# Designing a nanobody against FliW

A loop phenylalanine near the end of the target chain lay against all three binding loops (CDRs) of the starting nanobody. The target was flagellar assembly factor FliW from Halanaerobiaceae, and the binder was a 121-residue VHH. All structures and effects described here were computed predictions, untested by experiment.

Target sequence: MKLKCKNNYSLRNGSEEVITFFQGIPGFNDQKEFVFLCSKDKGPFIVMQSVEEENLAFITINPWEVLGDYRFEISDLVKERLAIKSLEDILVLAICNIRGRLMNMTVNLAAPIVINYKKRLGKQVVLENTDYQVRHPVFSVQSKLGVQKCLF

Starting nanobody: QVQLVETGGGSVQAGDSLTLSCAASERISSIDLMGWYRQVPGKEREPVAALLWAIGITNYADSVEGRFTISRDNAKNTMYLRMSSLKPEDTAVYYCAAYVRLRGGDAYLYWGQGTQVTVSS

Folding the sequences together gives this model.
């Protein structure tokens, strides 16, 4: 399945791209249908738009864009519920949070969104016994502290 | 490697408008966030406006909300800051900044050289 991309963050509903979250999203359990929209500019962010509530959307990112050694196990129960037969079936996203400034955006690495894009099924999986942060910085120079301006 | 070049600074009167430009030397598909900061001598550099490049979400410092507009032209690899209703307290060196993410999650913050904006009473 190919996600429809809109220029900028203007959103459009396409029924063929709807992903069903049977259990909703934690904190939003009544929100079960989402479309995933990306820009033509191919940035790292994907907008997860509720079909049911037009004022509800989440900014998401591929968590490996933020933390290269990110990994977790998908339980057999989750694989069954999402009809996952191989790792090639899945797309993984993580929900971003903005509290004030965009530079302080965080990403929830403790509860990834797992999608079987072929079956159009998704689930937010809360990781048990993990050291991953709910509010991991998206825009951080911690791995490159002291990086100078490029003087070429 | 990204180079950022600011243009459009200058001296204006209070109430005037001015547009700053920031041109990037590399393809912008690797840029996650671009923004404007400003610095008054003797003070810390402070954020002014920021833009999530690909999806166009913007955010502004309280002191400039409603007066400044950040935008982009993807075809020109250029970000803009349109500053209207300028006040003497907007006088500062304005810097363009870009967060560029490498494979594996490493991130670099690139800065431009800065452009002076002076607003007279």
């Amino acid at each position: 399945m190919k996600l429809k991309c809109k220029n900028n963050y203007s959103l459009r509903n396409g029924s063929e791209e709807v992903i069903t979250f049977f259990q909703g999203i934690p904190g939003f359990n009544d929100q079960k249908e989402f479309v995933f929209l990306c820009s033509k500019d191919k940035g790292p962010f994907i907008v997860m738009q509720s079909v049911e509530e037009e004022n509800l959307a989440f900014i998401t990112i591929n968590p490996w864009e933020v933390l290269g050694d990110y990994r977790f196990e998908i339980s057999d129960l989750v694989k069954e519920r999402l009809a996952i037969k191989s790792l090639e079936d899945i797309l993984v996203l993580a929900i971003c949070n903005i509290r004030g400034r965009l530079m302080n955006m965080t990403v929830n690495l403790a509860a990834p969104i797992v999608i079987n894009y072929k079956k159009r099924l998704g689930k937010q999986v809360v990781l048990e016994n993990t050291d991953y942060q709910v509010r991991h910085p998206v825009f951080s120079v911690q791995s490159k502290l002291g990086v100078q301006k490029c003087l070429f | 490697q990204v180079q950022l070049v600011e243009t459009g600074g200058g001296s204006v009167q209070a109430g005037d408008s001015l547009t700053l430009s920031c041109a990037a030397s590399e393809r912008i598909s690797s840029i996650d966030l671009m923004g404007w900061y400003r610095q008054v001598p003797g003070k810390e550099r402070e954020p002014v406006a920021a833009l999530l490049w690909a999806i166009g979400i913007t955010n502004y410092a309280d002191s400039v909300e409603g007066r400044f507009t950040i935008s982009r032209d993807n075809a020109k690899n250029t970000m803009y800051l349109r500053m209207s209703s300028l006040k003497p307290e907007d006088t500062a060196v304005y810097y363009c900044a870009a967060y560029v993410r490498l494979r594996g999650g490493d991130a670099y913050l690139y800065w431009g050289q800065g452009t002076q904006v002076t607003v007279s009473s």

Numbering was sequential along each chain and followed no antibody scheme. Each variant was made from, and compared with, the best design so far, called the incumbent.

Variant 1. Tryptophan in place of Leu109, in CDR3, was predicted to outperform the starting design. Leucine had only grazed target Val141, whereas tryptophan hydrogen-bonded to the backbone of target Ser140. Its larger ring, which carries a hydrogen-bond donor, probably suited this loop better. The swap was kept.

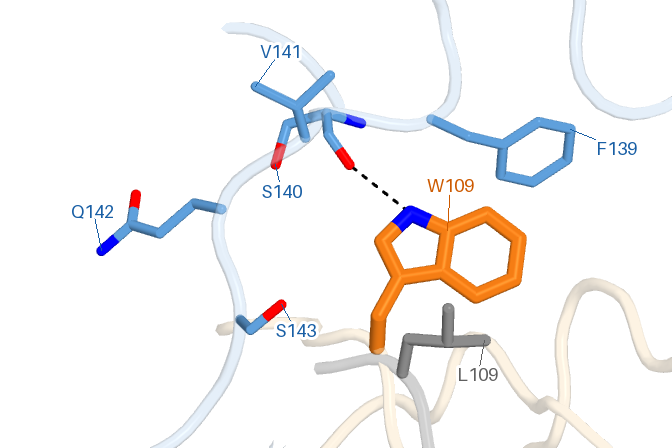
Tryptophan (orange) in place of Leu109 (gray), with target residues Phe139 to Ser143 in blue. Only one of the repeated predictions is pictured each time, with dashes for its possible hydrogen bonds; the discussion ignores those that don't recur across predictions.

Variant 2. For isoleucine in place of Tyr99, in CDR3, the predicted outcome was a large loss of affinity. Tyrosine had rested against target Phe139, and without it the binder could not be placed reliably. A short, branched side chain may have been a poor substitute for aromatic packing. Tyrosine stayed.

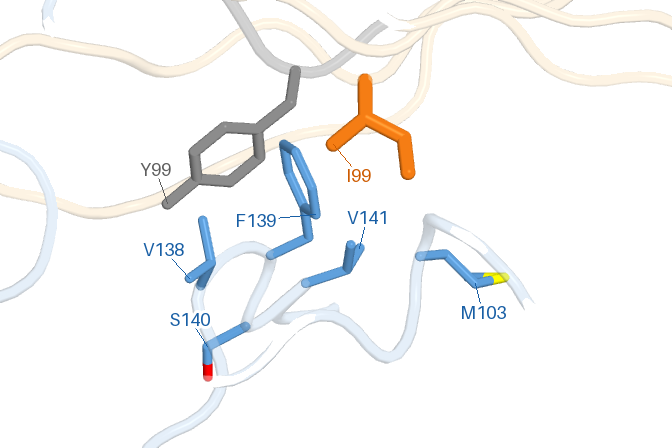
Isoleucine in place of Tyr99, with target Met103 and Val138 to Val141.

Variant 3. Valine in place of Trp109 seemed to diminish modelled affinity. The hydrogen bond to target Ser140 disappeared, and valine only brushed target Met103, Val141 and Leu151. The binder also shifted, breaking the salt bridge from its Arg101 to target Glu65. Tryptophan, now favored over two smaller aliphatic residues, was retained.

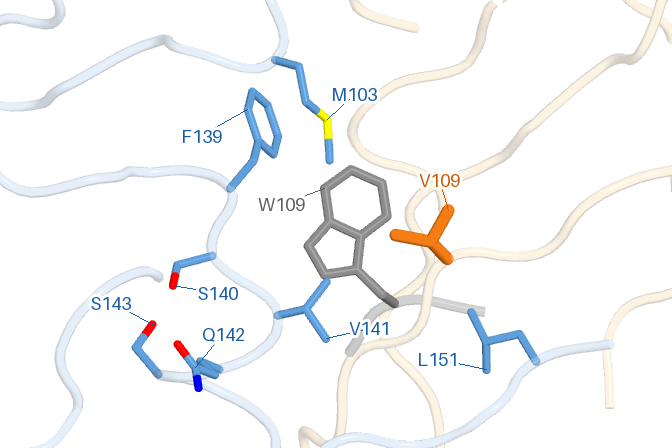
Valine in place of Trp109, with target Met103, Phe139 to Ser143, and Leu151.

Variant 4. With phenylalanine in place of Leu33 in CDR1 and aspartate in place of Asn59 in CDR2, little or no effect on affinity was expected. Phenylalanine covered target Leu102, Met103 and Phe139, as leucine had. Aspartate formed a salt bridge with target Arg101 and hydrogen-bonded to the backbone of target Leu102 instead of Gly100, while binder Ala50 lost contact with that leucine. The swaps may have been neutral or may have offset each other, and neither was kept.

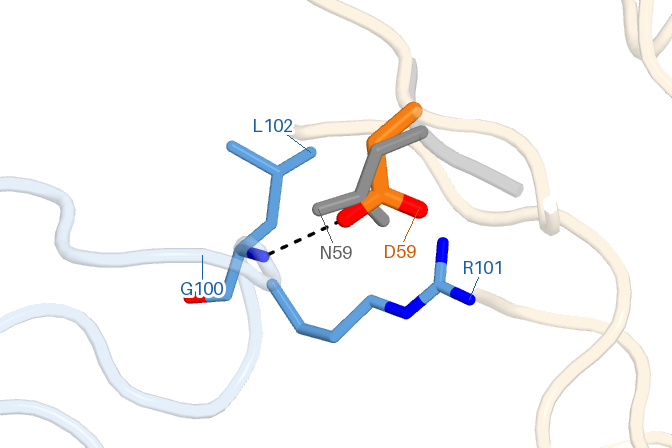
Aspartate in place of Asn59, with target Gly100, Arg101 and Leu102.

Variant 5. Serine in place of Ile57, in CDR2, was computed to bind more weakly than the incumbent. Isoleucine had lain against target Ile59, but serine merely skimmed target Leu102. The lost hydrophobic contact apparently outweighed a salt bridge gained between binder Asp106 and target Lys144. Isoleucine remained.

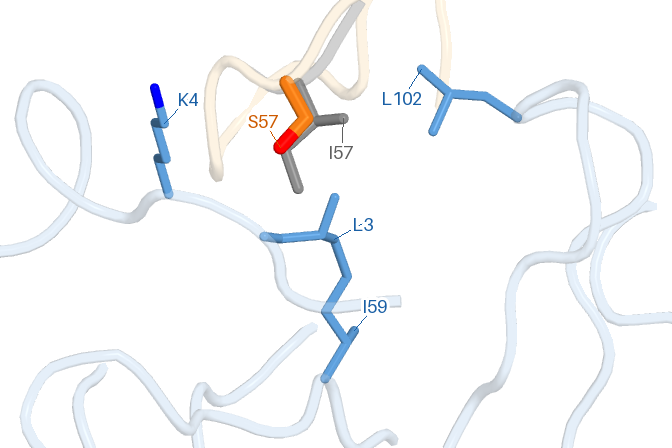
Serine in place of Ile57, with target Leu3, Lys4, Ile59 and Leu102.

Variant 6. The variant with glutamate in place of Leu52, in CDR2, showed far poorer predicted binding. Leucine had sat among target Phe45, Leu102, Met105 and Phe139, and glutamate yielded no dependable model of the complex. Burying a charge in that oily patch was probably too costly. The swap was dropped.

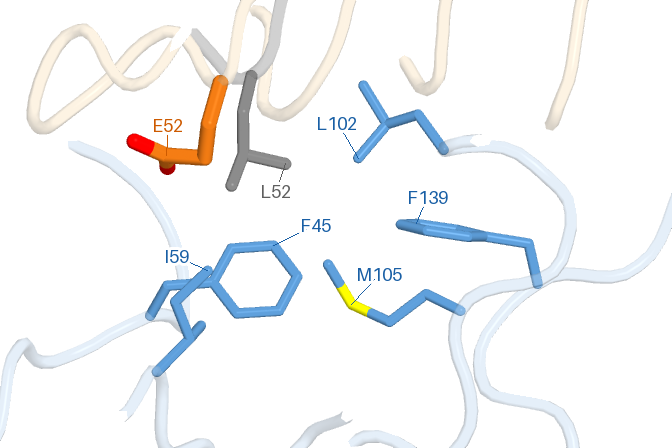
Glutamate in place of Leu52, with target Phe45, Ile59, Leu102, Met105 and Phe139.

Variant 7. Phenylalanine in place of Leu33, with serine in place of Arg101 in CDR3, was predicted to underperform the incumbent by a wide margin. No trustworthy binding arrangement emerged. Binder Arg101 had packed against target Glu65 and paired with its charge, which serine cannot do. Since Phe33 had been tolerated in variant 4, losing arginine was the likelier cause, although neither swap was tried alone. Both were discarded.

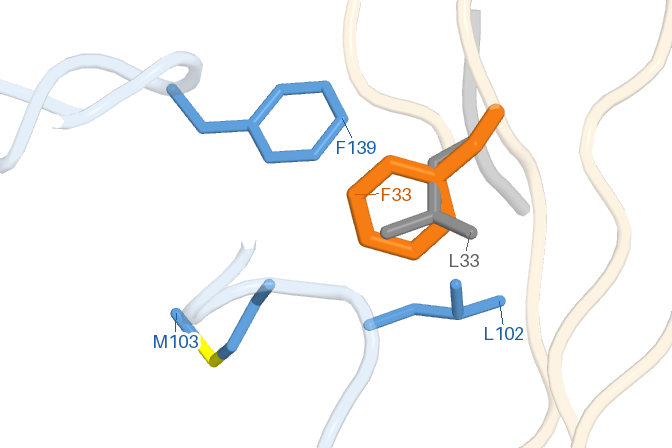
Phenylalanine in place of Leu33, with target Leu102, Met103 and Phe139.

Variant 8. For tryptophan in place of Asp32, in CDR1, the computed effect on affinity was strongly beneficial. Aspartate had packed only against target Pro44. Tryptophan kept that contact and also reached target Phe45, Ile61, Glu65, Val138 and Phe139. Its broad ring probably filled a mostly hydrophobic area ill-suited to a small acid, more than repaying some packing lost elsewhere. This variant became the incumbent.

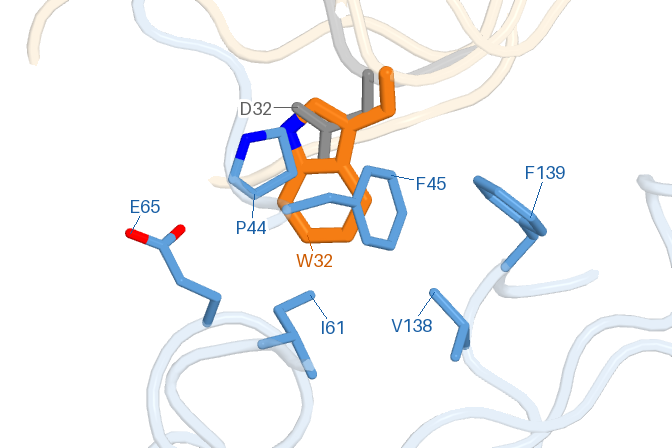
Tryptophan in place of Asp32, with target Pro44, Phe45, Ile61, Glu65, Val138 and Phe139.

Variant 9. Threonine in place of Tyr110, in CDR3, was roughly equivalent to the incumbent in predicted affinity. Tyrosine had scarcely reached target Lys144, and threonine found no lasting partner. The binder shifted: its Ala50 and Ala54 gained contacts, while its Ile55 lost some packing and its Arg101 lost the salt bridge to target Glu65. That bridge therefore seemed dispensable in this arrangement. The swap was not adopted.

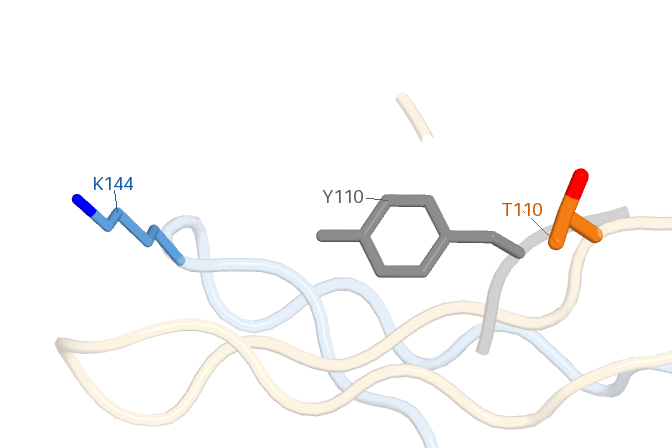
Threonine in place of Tyr110, with target Lys144.

Variant 10. The variant with tyrosine in place of Ser29 in CDR1 and serine in place of Ala54 in CDR2 showed better predicted binding. Both old residues had made only glancing contacts. Tyr29 now leaned on target Lys42, while Ser54 met target Tyr9 and hydrogen-bonded to target Asp41. Binder Asn59 also gained a hydrogen bond to the backbone of target Leu102. A ring against lysine and a hydroxyl beside an acid were both plausible gains, but their shares could not be separated. Both were carried forward.

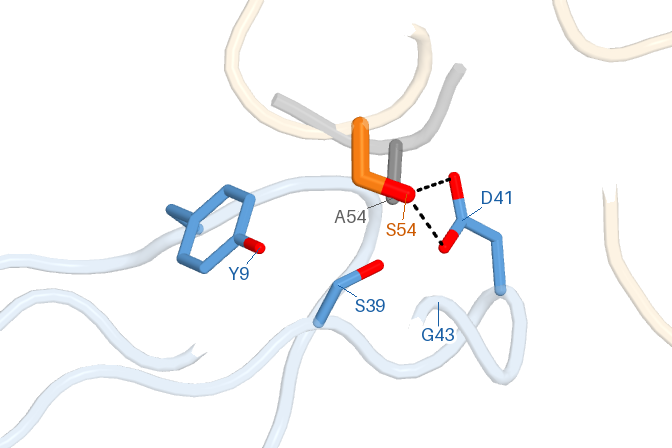
Serine in place of Ala54, with target Tyr9, Ser39, Asp41 and Gly43.

Variant 11. Aspartate in place of Tyr29, with phenylalanine in place of Leu51 in CDR2, was predicted to underperform the incumbent. Despite its complementary charge, aspartate hardly touched target Lys42, and position 51 stayed at the fringe of target Leu102. Binder Ser54 lost both its contacts, although binder Arg72 gained a salt bridge to target Asp41. The lost contacts may have explained the decline, but neither swap could be singled out, and neither was kept.

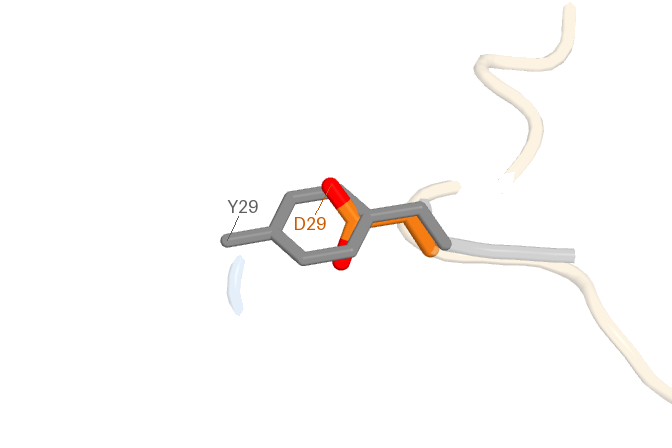
Aspartate in place of Tyr29, with the old binder overlaid on the new pose and no target residue near enough to draw.

Variant 12. For aspartate in place of Tyr99, the predicted outcome was a loss of affinity. Aspartate still touched target Phe139 but gave up tyrosine's packing and backbone hydrogen bond with target Ser140. The binder moved, and its Ser54 and Asn59 each lost a hydrogen bond. Since isoleucine had also fared poorly, this position seemed to need tyrosine's shape and reach more than hydrophobicity alone. Tyrosine stayed.

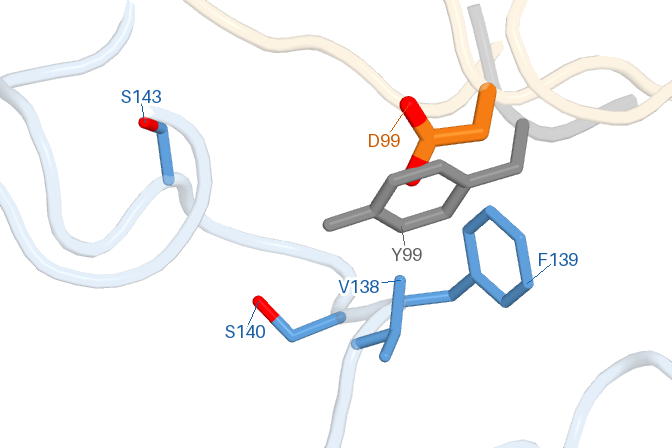
Aspartate in place of Tyr99, with target Val138, Phe139, Ser140 and Ser143.

Variant 13. Glutamine in place of Gly105, in CDR3, seemed to leave modelled affinity intact. Neither residue held a persistent contact with the target, which probably explained the tolerance. Elsewhere, binder Tyr110 settled against target Lys144, and binder Asn59 lost its hydrogen bond to target Leu102. The incumbent stood.

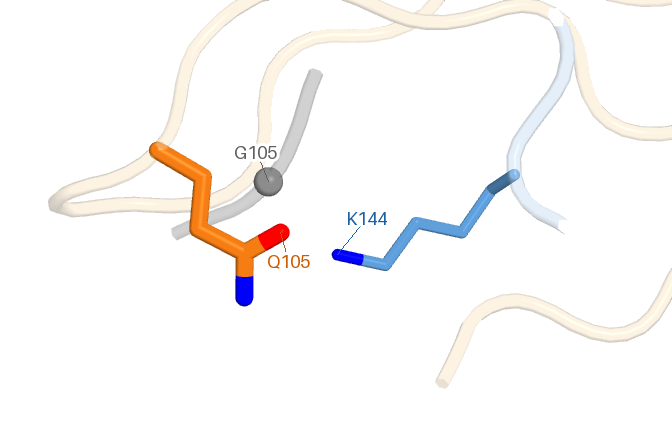
Glutamine in place of Gly105, with target Lys144.

Variant 14. For valine in place of Leu52, the expected effect on affinity was detrimental. Leucine had contacted target Phe45 and Met105, whereas valine met Phe45 and Leu102. Nearby, binder Ser54 lost its contacts and binder Ile55 came off target Phe45. Taken with the glutamate result, this suggested that the patch needed length as well as a nonpolar surface. Leucine was retained.

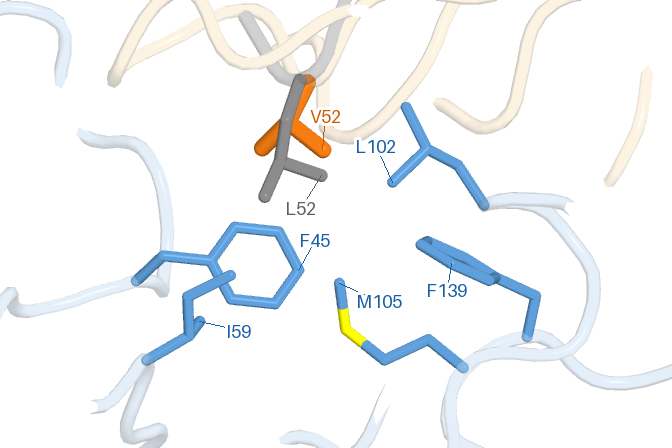
Valine in place of Leu52, with target Phe45, Ile59, Leu102, Met105 and Phe139.

Variant 15. Serine in place of Asp106, in CDR3, was computed to bind about as well as the incumbent. Neither side chain engaged the target consistently, so removing the charge probably cost little. Binder Trp109 picked up a contact with target Val141 without evident benefit. The swap was not kept.

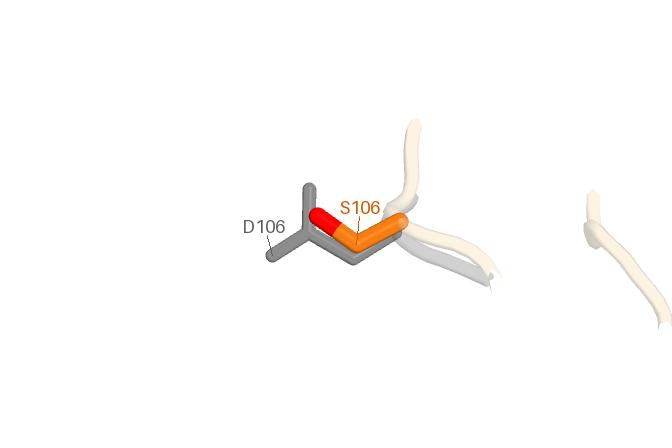
Serine in place of Asp106, with the old binder overlaid on the new pose and no target residue near enough to draw.

Variant 16. The variant with asparagine in place of Tyr29 and tyrosine in place of Trp32 showed poorer predicted binding. Asparagine only grazed target Lys42. Tyr32 lay against target Pro44, Phe45 and Phe139 and hydrogen-bonded to Glu65, but lacked tryptophan's contacts with target Ile61 and Val138. Binder Ser54 and Asn59 also lost hydrogen bonds. The new polar contacts apparently did not cover these losses, though neither swap was isolated. Both were rejected.

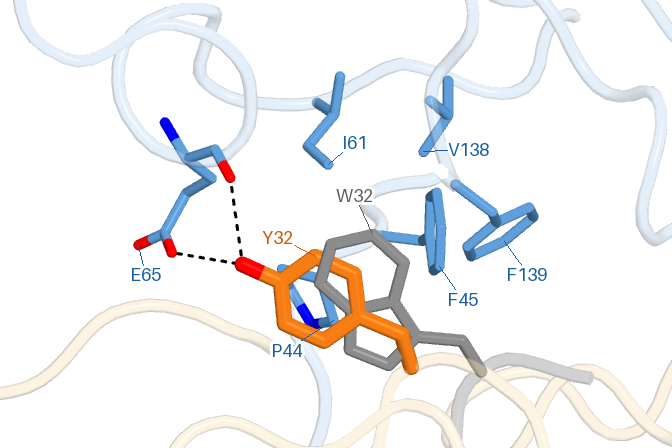
Tyrosine in place of Trp32, with target Pro44, Phe45, Ile61, Glu65, Val138 and Phe139.

The best design overall was variant 10, which carried Tyr29, Trp32, Ser54 and Trp109. Its interface was modelled with confidence, and its predicted binding was far better than that of the starting nanobody.

Final sequence: QVQLVETGGGSVQAGDSLTLSCAASERIYSIWLMGWYRQVPGKEREPVAALLWSIGITNYADSVEGRFTISRDNAKNTMYLRMSSLKPEDTAVYYCAAYVRLRGGDAYWYWGQGTQVTVSS

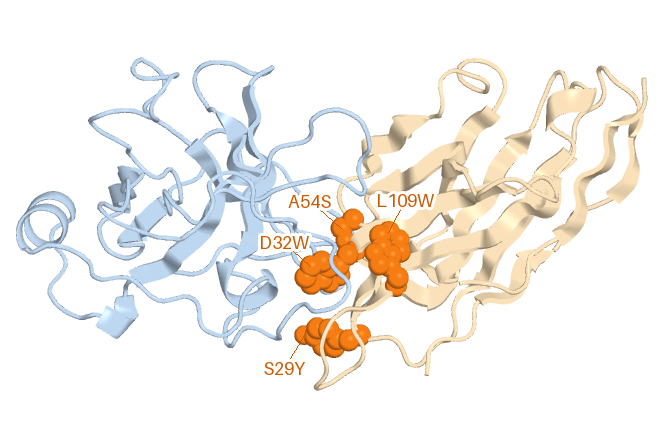
The final complex, with the target pale blue, the binder pale orange and the side chains that differ from the start as orange spheres.

Overall, the predictions favored large aromatic side chains around target Phe139. On the binder, these were tryptophan at 32, the largest single gain, tyrosine at 99, and tryptophan at 109, which ended up against target Met103 and Phe139. They also favored leucine at binder position 52 and isoleucine over serine at 57, with binder Leu33 and Ile55 adding hydrophobic packing. Around this core, the preferred design paired its Asn59 with the target backbone, its Arg101 with target Glu65, and its jointly introduced Tyr29 and Ser54 with target Lys42 and Asp41. The swaps at binder positions 105, 106 and 110 made little difference. The predictions argued against acids at 52 or 99, and against smaller side chains at 52, 57, 99 or 109.